# An antibody Fv against acyl carrier protein

The target is acyl carrier protein from Pseudomonadota.

Target sequence: MTIDIDELKNLILDAAEKEEPDGGISPDEVLFGEESRLDLDSIDALQISMAIQQRYGIRLSDSKETRRAMASLQSLAAFLSQ

Starting Fv: VH: QVQLQQSGTELMRPGASVKISCKAFGYIFTDSTMNWMKQRPGQGLDWIGYINAGNGQTTNNRKFKGKATLTVDRSSSTAYMELSSLTSEDSAVYYCARTLIFVRNFRYWGQGTLVTVSA VL: DIVLTQSPTYLAVSLGQRATISCRASESVVESEITYMHWYQQKPGQPPKLLIYRGTKRSSGIPARFSGSGSRTDFTLTINPVETDDVATYYCQQFVKDPSTFGSGTKLEIK

Modelled complex:
């Protein structure tokens, strides 16, 4: 499965109920935490994981591997493409 | 940009049926639900139900059982609501609103479709 | 069905002052620590516009003078300061369970 990074970005923004920040989101940009421009909370993360499962059929567990995969669009797209 | 375009005003006679459309733009139609609301003039909002655009499953408010039928055409990214056996009580503006199933608030709305049922 | 009781039905507020709108639910609108209470603004001839979701979060593009607070069954929308653009009807909405329900509305006017 090949994941379109722009499609994944739009899915994440939609599930988190956020607009794209000025200048767009680069593929390696941090998505979560105080360093992120998106201000995502734990409920947003849950909604994102549910949207990914619905769209791609992939369940994101609460594992260290999953947390690493969720760090950026690029890492998440790579994880989902396996 | 997410956008919902509803079909135009319907002038109807009692006993007829009407089918209202809501065409979706700017998102993956099959990842979402389409919700429908009724608003009578000068009154609040009633939730009619929703349809999962991916699998076609519907949930209707019991208040509208037998009145409203929800369908989708995935190839045209369009949701439909059919109102049957129209009476003057069905005269209202009807809105479609899109959301993900698990989000459960209405961020994106169509412009509304006025249905008028003449006595 | 969950009944949402809004008060007041009509609210007249001086320009620049604070408006407070209450919504009381007949049962909790919180499930699994998620609040399913939302606020909408509606102007004549327009669809409702989402202002506040999950009780406290401002929707994109909504000015900071709109805020939401409350818990479980008792919720408040606050507009401070009130501006002329805020003349509208305001609705609360729950979707913790089916059917989704709306409050009867609060009409805000400038006095």
């Amino acid at each position: 499965m090949t994941i379109d990074i722009d499609e994944l970005k739009n899915l994440i923004l939609d599930a988190a109920e956020k607009e794209e920040p000025d200048g767009g989101i680069s593929p390696d940009e941090v998505l979560f935490g105080e360093e992120s421009r998106l201000d995502l909370d734990s409920i947003d993360a849950l909604q994102i994981s549910m949207a990914i499962q619905q769209r791609y059929g992939i369940r994101l567990s609460d594992s260290k591997e999953t947390r690493r995969a969720m760090a950026s669009l690029q890492s998440l797209a790579a994880f989902l493409s396996q | 940009q997410v956008q919902l375009q509803q079909s135009g005003t319907e002038l109807m006679r009692p006993g007829a049926s009407v089918k209202i459309s809501c065409k979706a733009f700017g998102y993956i139609f099959t990842d979402s639900t389409m919700n429908w609301m009724k608003q009578r003039p000068g009154q609040g909002l009633d939730w009619i139900g929703y349809i999962n655009a991916g699998n076609g499953q519907t949930t209707n408010n019991r208040k509208f059982k037998g009145k409203a039928t929800l369908t989708v055409d995935r190839s045209s990214s369009t949701a439909y609501m059919e109102l049957s056996s129209l009476t003057s009580e069905d005269s209202a503006v009807y809105y479609c609103a899109r959301t993900l199933i698990f989000v459960r608030n209405f961020r994106y709305w169509g412009q509304g479709t006025l249905v008028t049922v003449s006595a | 069905d969950i009944v949402l009781t809004q008060s007041p039905t009509y609210l007249a507020v001086s320009l620049g002052q604070r408006a407070t709108i209450s919504c009381r639910a007949s049962e909790s609108v919180v499930e699994s620590e998620i609040t399913y209470m939302h606020w909408y603004q509606q102007k004549p001839g327009q669809p409702p516009k989402l202002l506040i979701y999950r009780g406290t979060k401002r929707s994109s593009g909504i000015p900071a003078r709109f805020s939401g607070s409350g818990s479980r069954t008792d919720f408040t929308l606050t507009i401070n300061p009130v501006e002329t653009d805020d003349v509208a009807t305001y609705y609360c909405q729950q979707f913790v369970k089916d059917p989704s329900t709306f409050g009867s509305g609060t009409k805000l006017e400038i006095k």

All structures and outcomes here are computed, and none has been confirmed by experiment. Numbering runs sequentially along each chain. Binder residues carry the label VH or VL, and unlabelled residues belong to the target.

The starting design lays CDR-H3 against the target's helices, with VH L100 on D14 and A15, and VH F102 on Q47, M50 and A51. Salt bridges surround this patch: VH R98 to D14, VH R107 to E17, VH D31 to R55, VL R54 to D41 and D44, and VL K57 to D41. This design is the first reference, and each variant is built on the reference of the moment.

## VH N105→G, VL E33→L and VL Y53→P

The predicted binding verdict is much worse. In the reference, VH N105 hydrogen-bonds to E17, framework residue VL Y53 rests against it, and VL E33 grazes I43. The variant has no reliable pose, possibly because glycine and proline strip away support around E17.

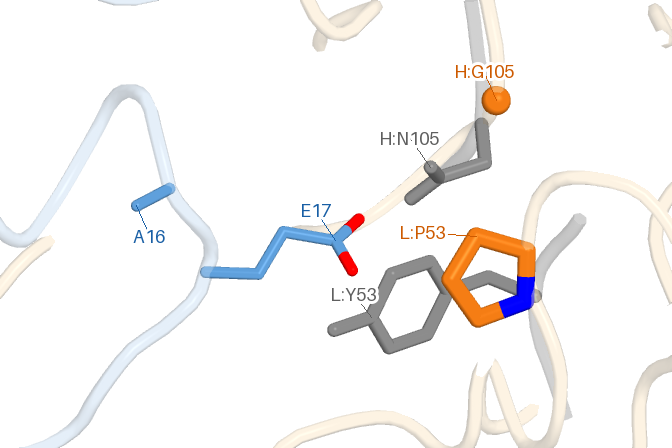
VL Y53→P and VH N105→G beside target A16 and E17, with old side chains gray, new ones orange and target residues blue. Each close-up shows one of several predicted models, with close polar atoms joined by dashes; some don't hold up in repeat predictions, and the text doesn't count them.

## VH T30→S, D31→R and S32→D

With these CDR-H1 mutations in place, the binder is predicted to underperform the reference. VH R31 keeps the backbone hydrogen bond to Q54 but loses the salt bridge to R55. VH D32 brings negative charge near D14, and VH S30 gives up a faint contact with Q54. Poorer charge matching is a likely cause.

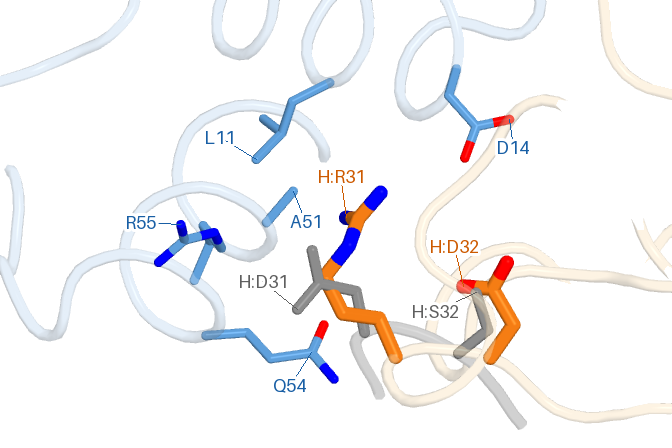
VH D31→R and VH S32→D near target D14, Q54 and R55.

## VH D31→L, VL R54→Y and VL S60→K

Against the target, this form is expected to perform far worse than the reference. Leucine and tyrosine cannot supply the salt bridges to R55, D41 and D44, while lysine replaces a small residue beside E19. No dependable pose emerges, so blaming the lost charges remains an inference.

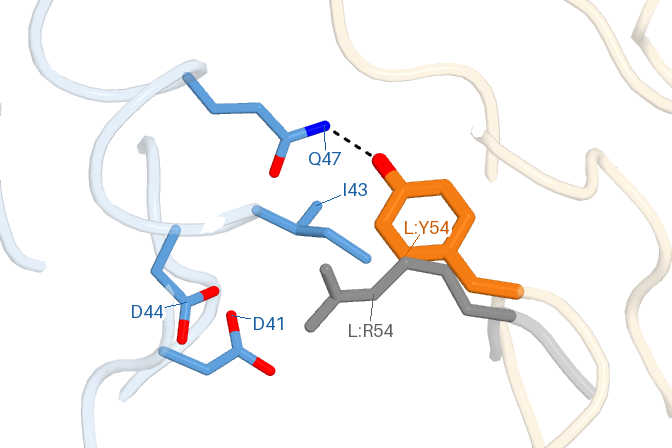
VL R54→Y near target D41, I43 and D44.

## VH F102→Y, VH Y108→F and VL R54→G

Predicted binding worsens sharply. A hydroxyl joins the ring facing Q47, M50 and A51, another leaves the ring skimming D14, and the arginine paired with D41 and D44 disappears. The new contacts are uncertain, but the missing arginine is again a suspect.

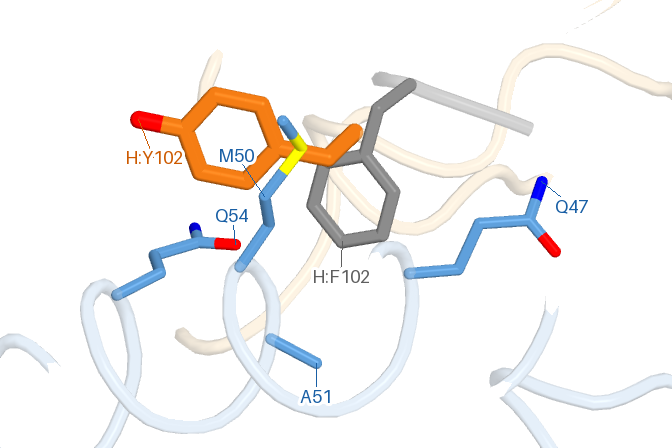
VH F102→Y near target Q47, M50 and A51.

## VH L100→F, I101→T and F102→L

With these CDR-H3 mutations, the modelled binder outperforms the reference. VH F100 stays against D14 and A15. Where isoleucine only brushes Q54, VH T101 meets A15, E17 and Q47 and hydrogen-bonds to E17. VH L102 lies against L46, Q47 and M50, adding a backbone hydrogen bond to Q47.

The new polar contacts plausibly outweigh two losses, VH V103 from E17 and VL R54 from D44. All three mutations carry forward into the new reference.

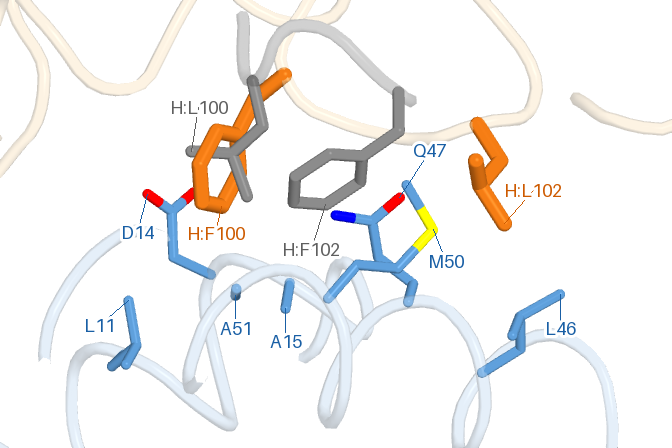
VH F102→L and VH L100→F near target D14, A15, L46, Q47 and M50.

## VH R98→F, VH R107→S and VL Y53→F

This form fares far worse than the reference in prediction. It removes the charge that pairs with D14 and alters two side chains lying against E17. The Fv cannot be placed reliably, perhaps because this acidic stretch loses two neighbouring arginines.

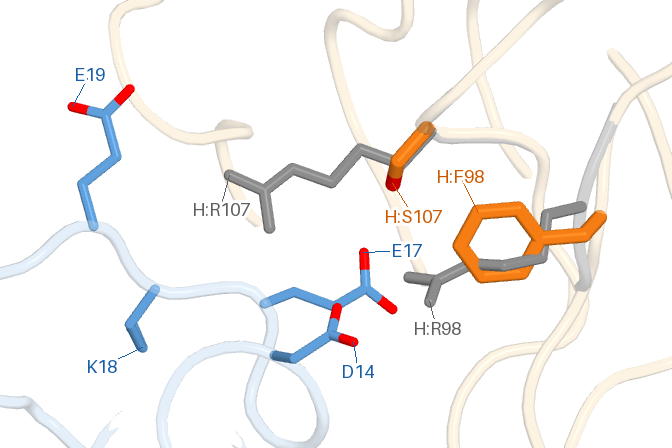
VH R107→S and VH R98→F, laid onto the reference pose, near target D14, E17, K18 and E19.

## VH F100→L, VH T101→I and VL K57→R

The computed verdict is worse binding. VH L100 contacts A15 and Q47 but leaves D14, and VH I101 loses the hydrogen bond to E17. VL R57 extends its salt bridges from D41 to D39 and D44, though it also approaches the positive K18. The added pairings apparently fail to offset the CDR-H3 reversions.

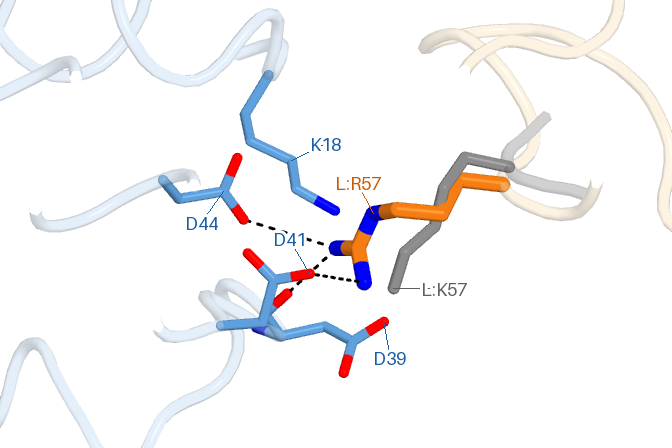
VL K57→R among target K18, D39, D41 and D44.

## VH Q57→E, F100→L and T101→A

Carrying these mutations, the binder is expected to trail the reference. VH L100 retains only A15, and VH A101, with no hydroxyl for E17, merely grazes Q47 and M50. VH position 57 has no stable contact in either form, which points to CDR-H3 as the cause.

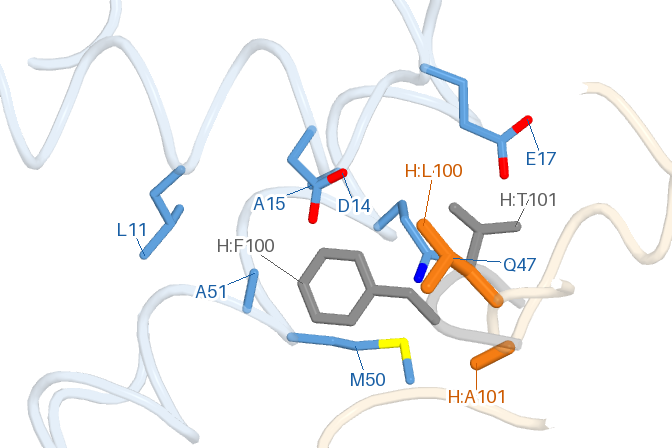
VH F100→L and VH T101→A near target D14, A15, E17 and Q47.

## VH G54→K, VL V96→L and VL K97→Q

Against the target, this form is predicted to perform better than the reference. VH K54 gains only a glancing contact with Q54, and neither CDR-L3 position engages the target steadily before or after. The contacts do not explain the gain. All three mutations are kept, and this variant becomes the reference.

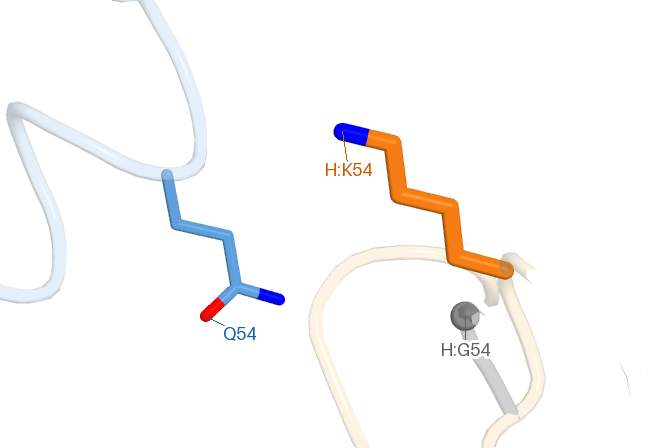
VH G54→K beside target Q54.

## VH R98→K, VH L102→P and VL Y53→R

Modelled binding deteriorates greatly, and no trustworthy pose remains. Lysine keeps the charge facing D14 but changes its reach, proline constrains the backbone beside Q47, and arginine replaces the ring against E17. Any of these could be responsible.

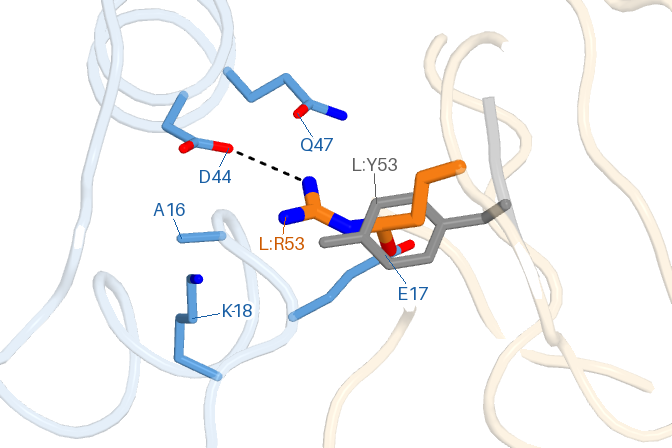
VL Y53→R near target A16, E17, K18 and D44.

## VH Y27→S, VH L102→R and VL R54→S

With these mutations, the binder is predicted to fall far behind the reference. VH Y27 only skims D14, so the likelier causes are the charge introduced beside Q47 and the loss of VL R54 from D41 and I43. The pose is too uncertain to tell.

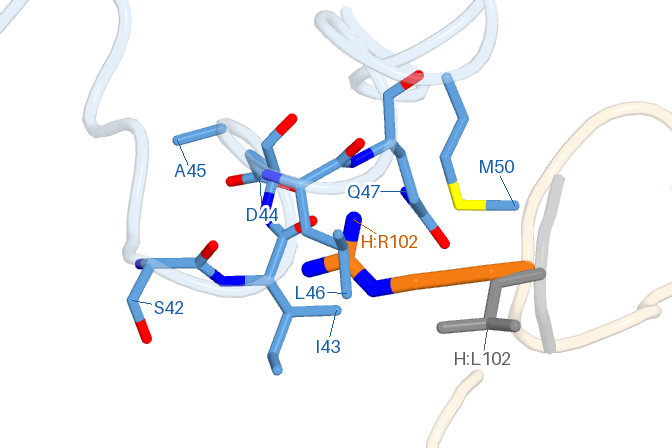
VH L102→R, laid onto the reference pose, near target I43, L46, Q47 and M50.

## VH L102→P, VL I34→L and VL S60→G

This form's computed performance is far below the reference. VH P102 touches Q47 and M50 but loses the backbone hydrogen bond to Q47, a plausible cost of proline's rigid ring and missing amide hydrogen. VL L34 still meets I43, while VL G60 trades its E19 contacts for a backbone hydrogen bond with E17.

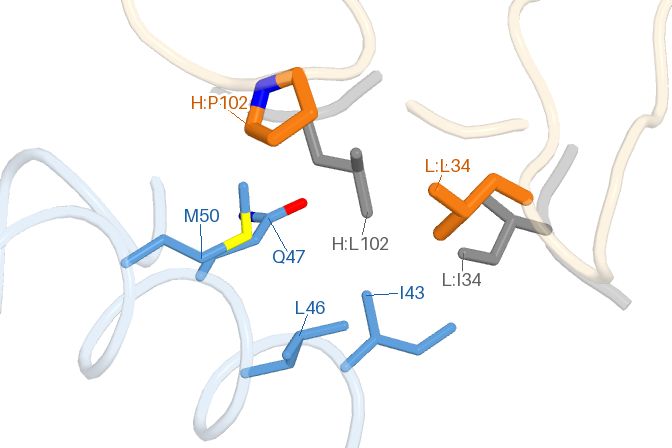
VH L102→P and VL I34→L near target I43, L46, Q47 and M50.

## VH D31→Y, F100→Y and R107→Q

The predicted verdict is much weaker binding. VH Y31 rests on Q54 and R55 without the former hydrogen bond or salt bridge. VH Y100 keeps D14 but loses A15, and VH Q107 stays against E17. The unchanged VH T101 also loses its bond to E17, suggesting that the added hydroxyl next door may displace the loop.

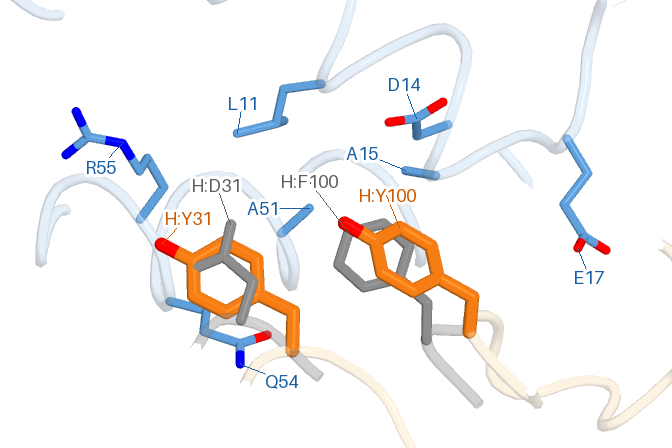
VH D31→Y and VH F100→Y near target D14, A15, Q54 and R55.

## VH I28→T, F100→A and N105→T

With these in place, the modelled binder underperforms the reference by a wide margin. VH T28 exchanges packing on R55 for a hydrogen bond, and VH T105 preserves the bond to E17. VH A100, however, scarcely reaches D14, and VH D31 loosens from Q54 and R55. New polar contacts seem unable to replace the lost packing.

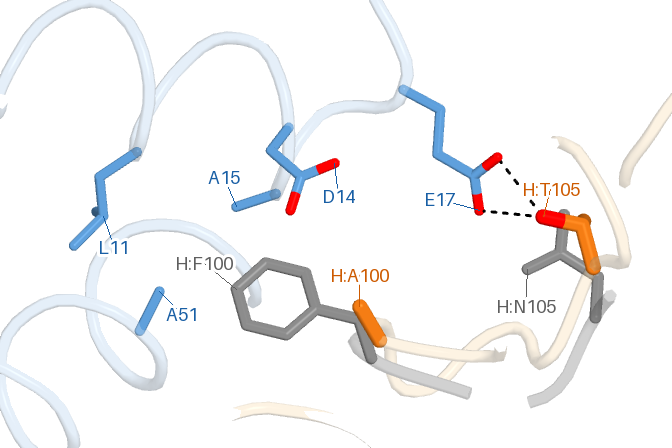
VH F100→A and VH N105→T near target D14, A15 and E17.

## VH Y108→E, VL Y53→T and VL S60→N

Against the target, this form is expected to do worse than the reference. VH E108 turns a faint contact with D14 into a meeting of like charges, and VL T53 hardly reaches E17. VL N60 stays against E19 but moves its hydrogen bond to the E17 backbone. Repulsion and thinner packing probably both contribute.

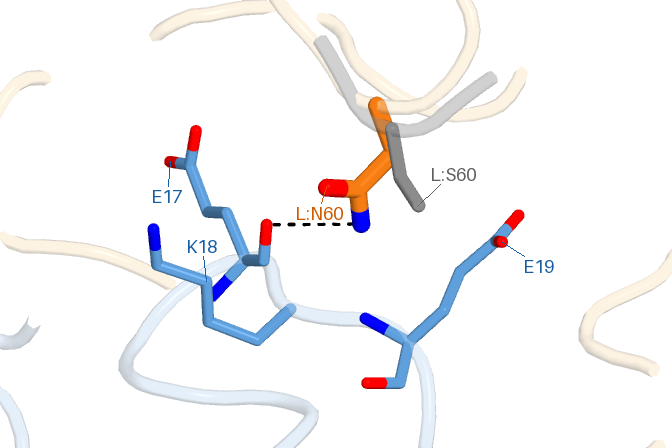
VL S60→N beside target E17, K18 and E19.

## VH F100→V, VH T101→V and VL S60→R

Computed binding drops steeply. Both valines make only marginal contacts, and VH V101, though shaped like threonine, lacks the hydroxyl for E17. VL R60 lies along K18 and E19, bonding to the K18 backbone instead of E19. The loosened CDR-H3 is the likeliest explanation.

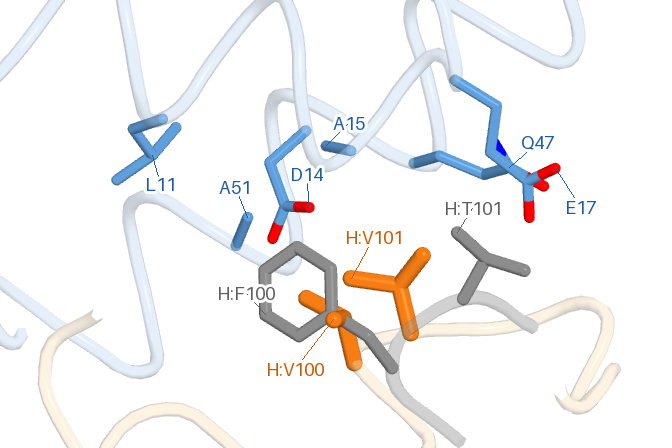
VH T101→V and VH F100→V near target D14, A15, E17 and Q47.

## The resulting design

The best design combines VH G54→K, L100→F, I101→T and F102→L with VL V96→L and K97→Q. It is predicted to bind far better than the start, through a confidently modelled interface.

Final Fv: VH: QVQLQQSGTELMRPGASVKISCKAFGYIFTDSTMNWMKQRPGQGLDWIGYINAKNGQTTNNRKFKGKATLTVDRSSSTAYMELSSLTSEDSAVYYCARTFTLVRNFRYWGQGTLVTVSA VL: DIVLTQSPTYLAVSLGQRATISCRASESVVESEITYMHWYQQKPGQPPKLLIYRGTKRSSGIPARFSGSGSRTDFTLTINPVETDDVATYYCQQFLQDPSTFGSGTKLEIK

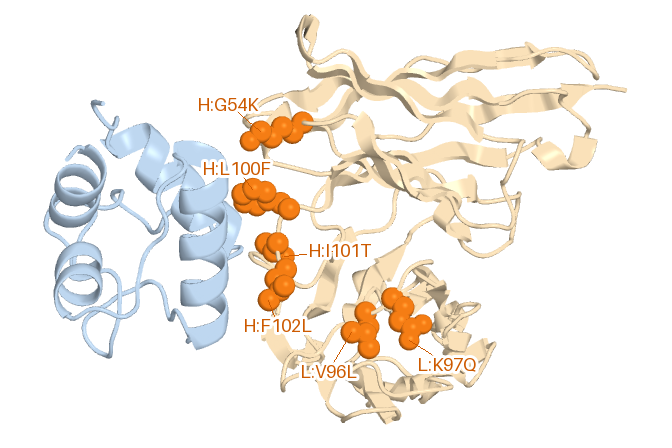
The whole final complex, with the target pale blue, the binder pale orange and side chains that differ from the start as orange spheres.

## What this target wants

Because mutations always come in groups, preferences at single positions are inferred. In CDR-H3, the predictions favor phenylalanine at VH 100 against D14 and A15, threonine at VH 101 to hydrogen-bond with E17, and leucine at VH 102 with its backbone free to bond to Q47.

Around this core they favor complementary charges: VH R98 for D14, VL R54 and VL K57 for D41, and VH D31 for R55. The ring of VL Y53 and the polar VH N105 support E17, while the small VL S60 bonds to E19.

The predictions disfavor smaller side chains or tyrosine at VH 100, nonpolar residues at VH 101, proline or arginine at VH 102, acids near D14, and replacement of VH D31, VH R98, VL Y53 or VL R54.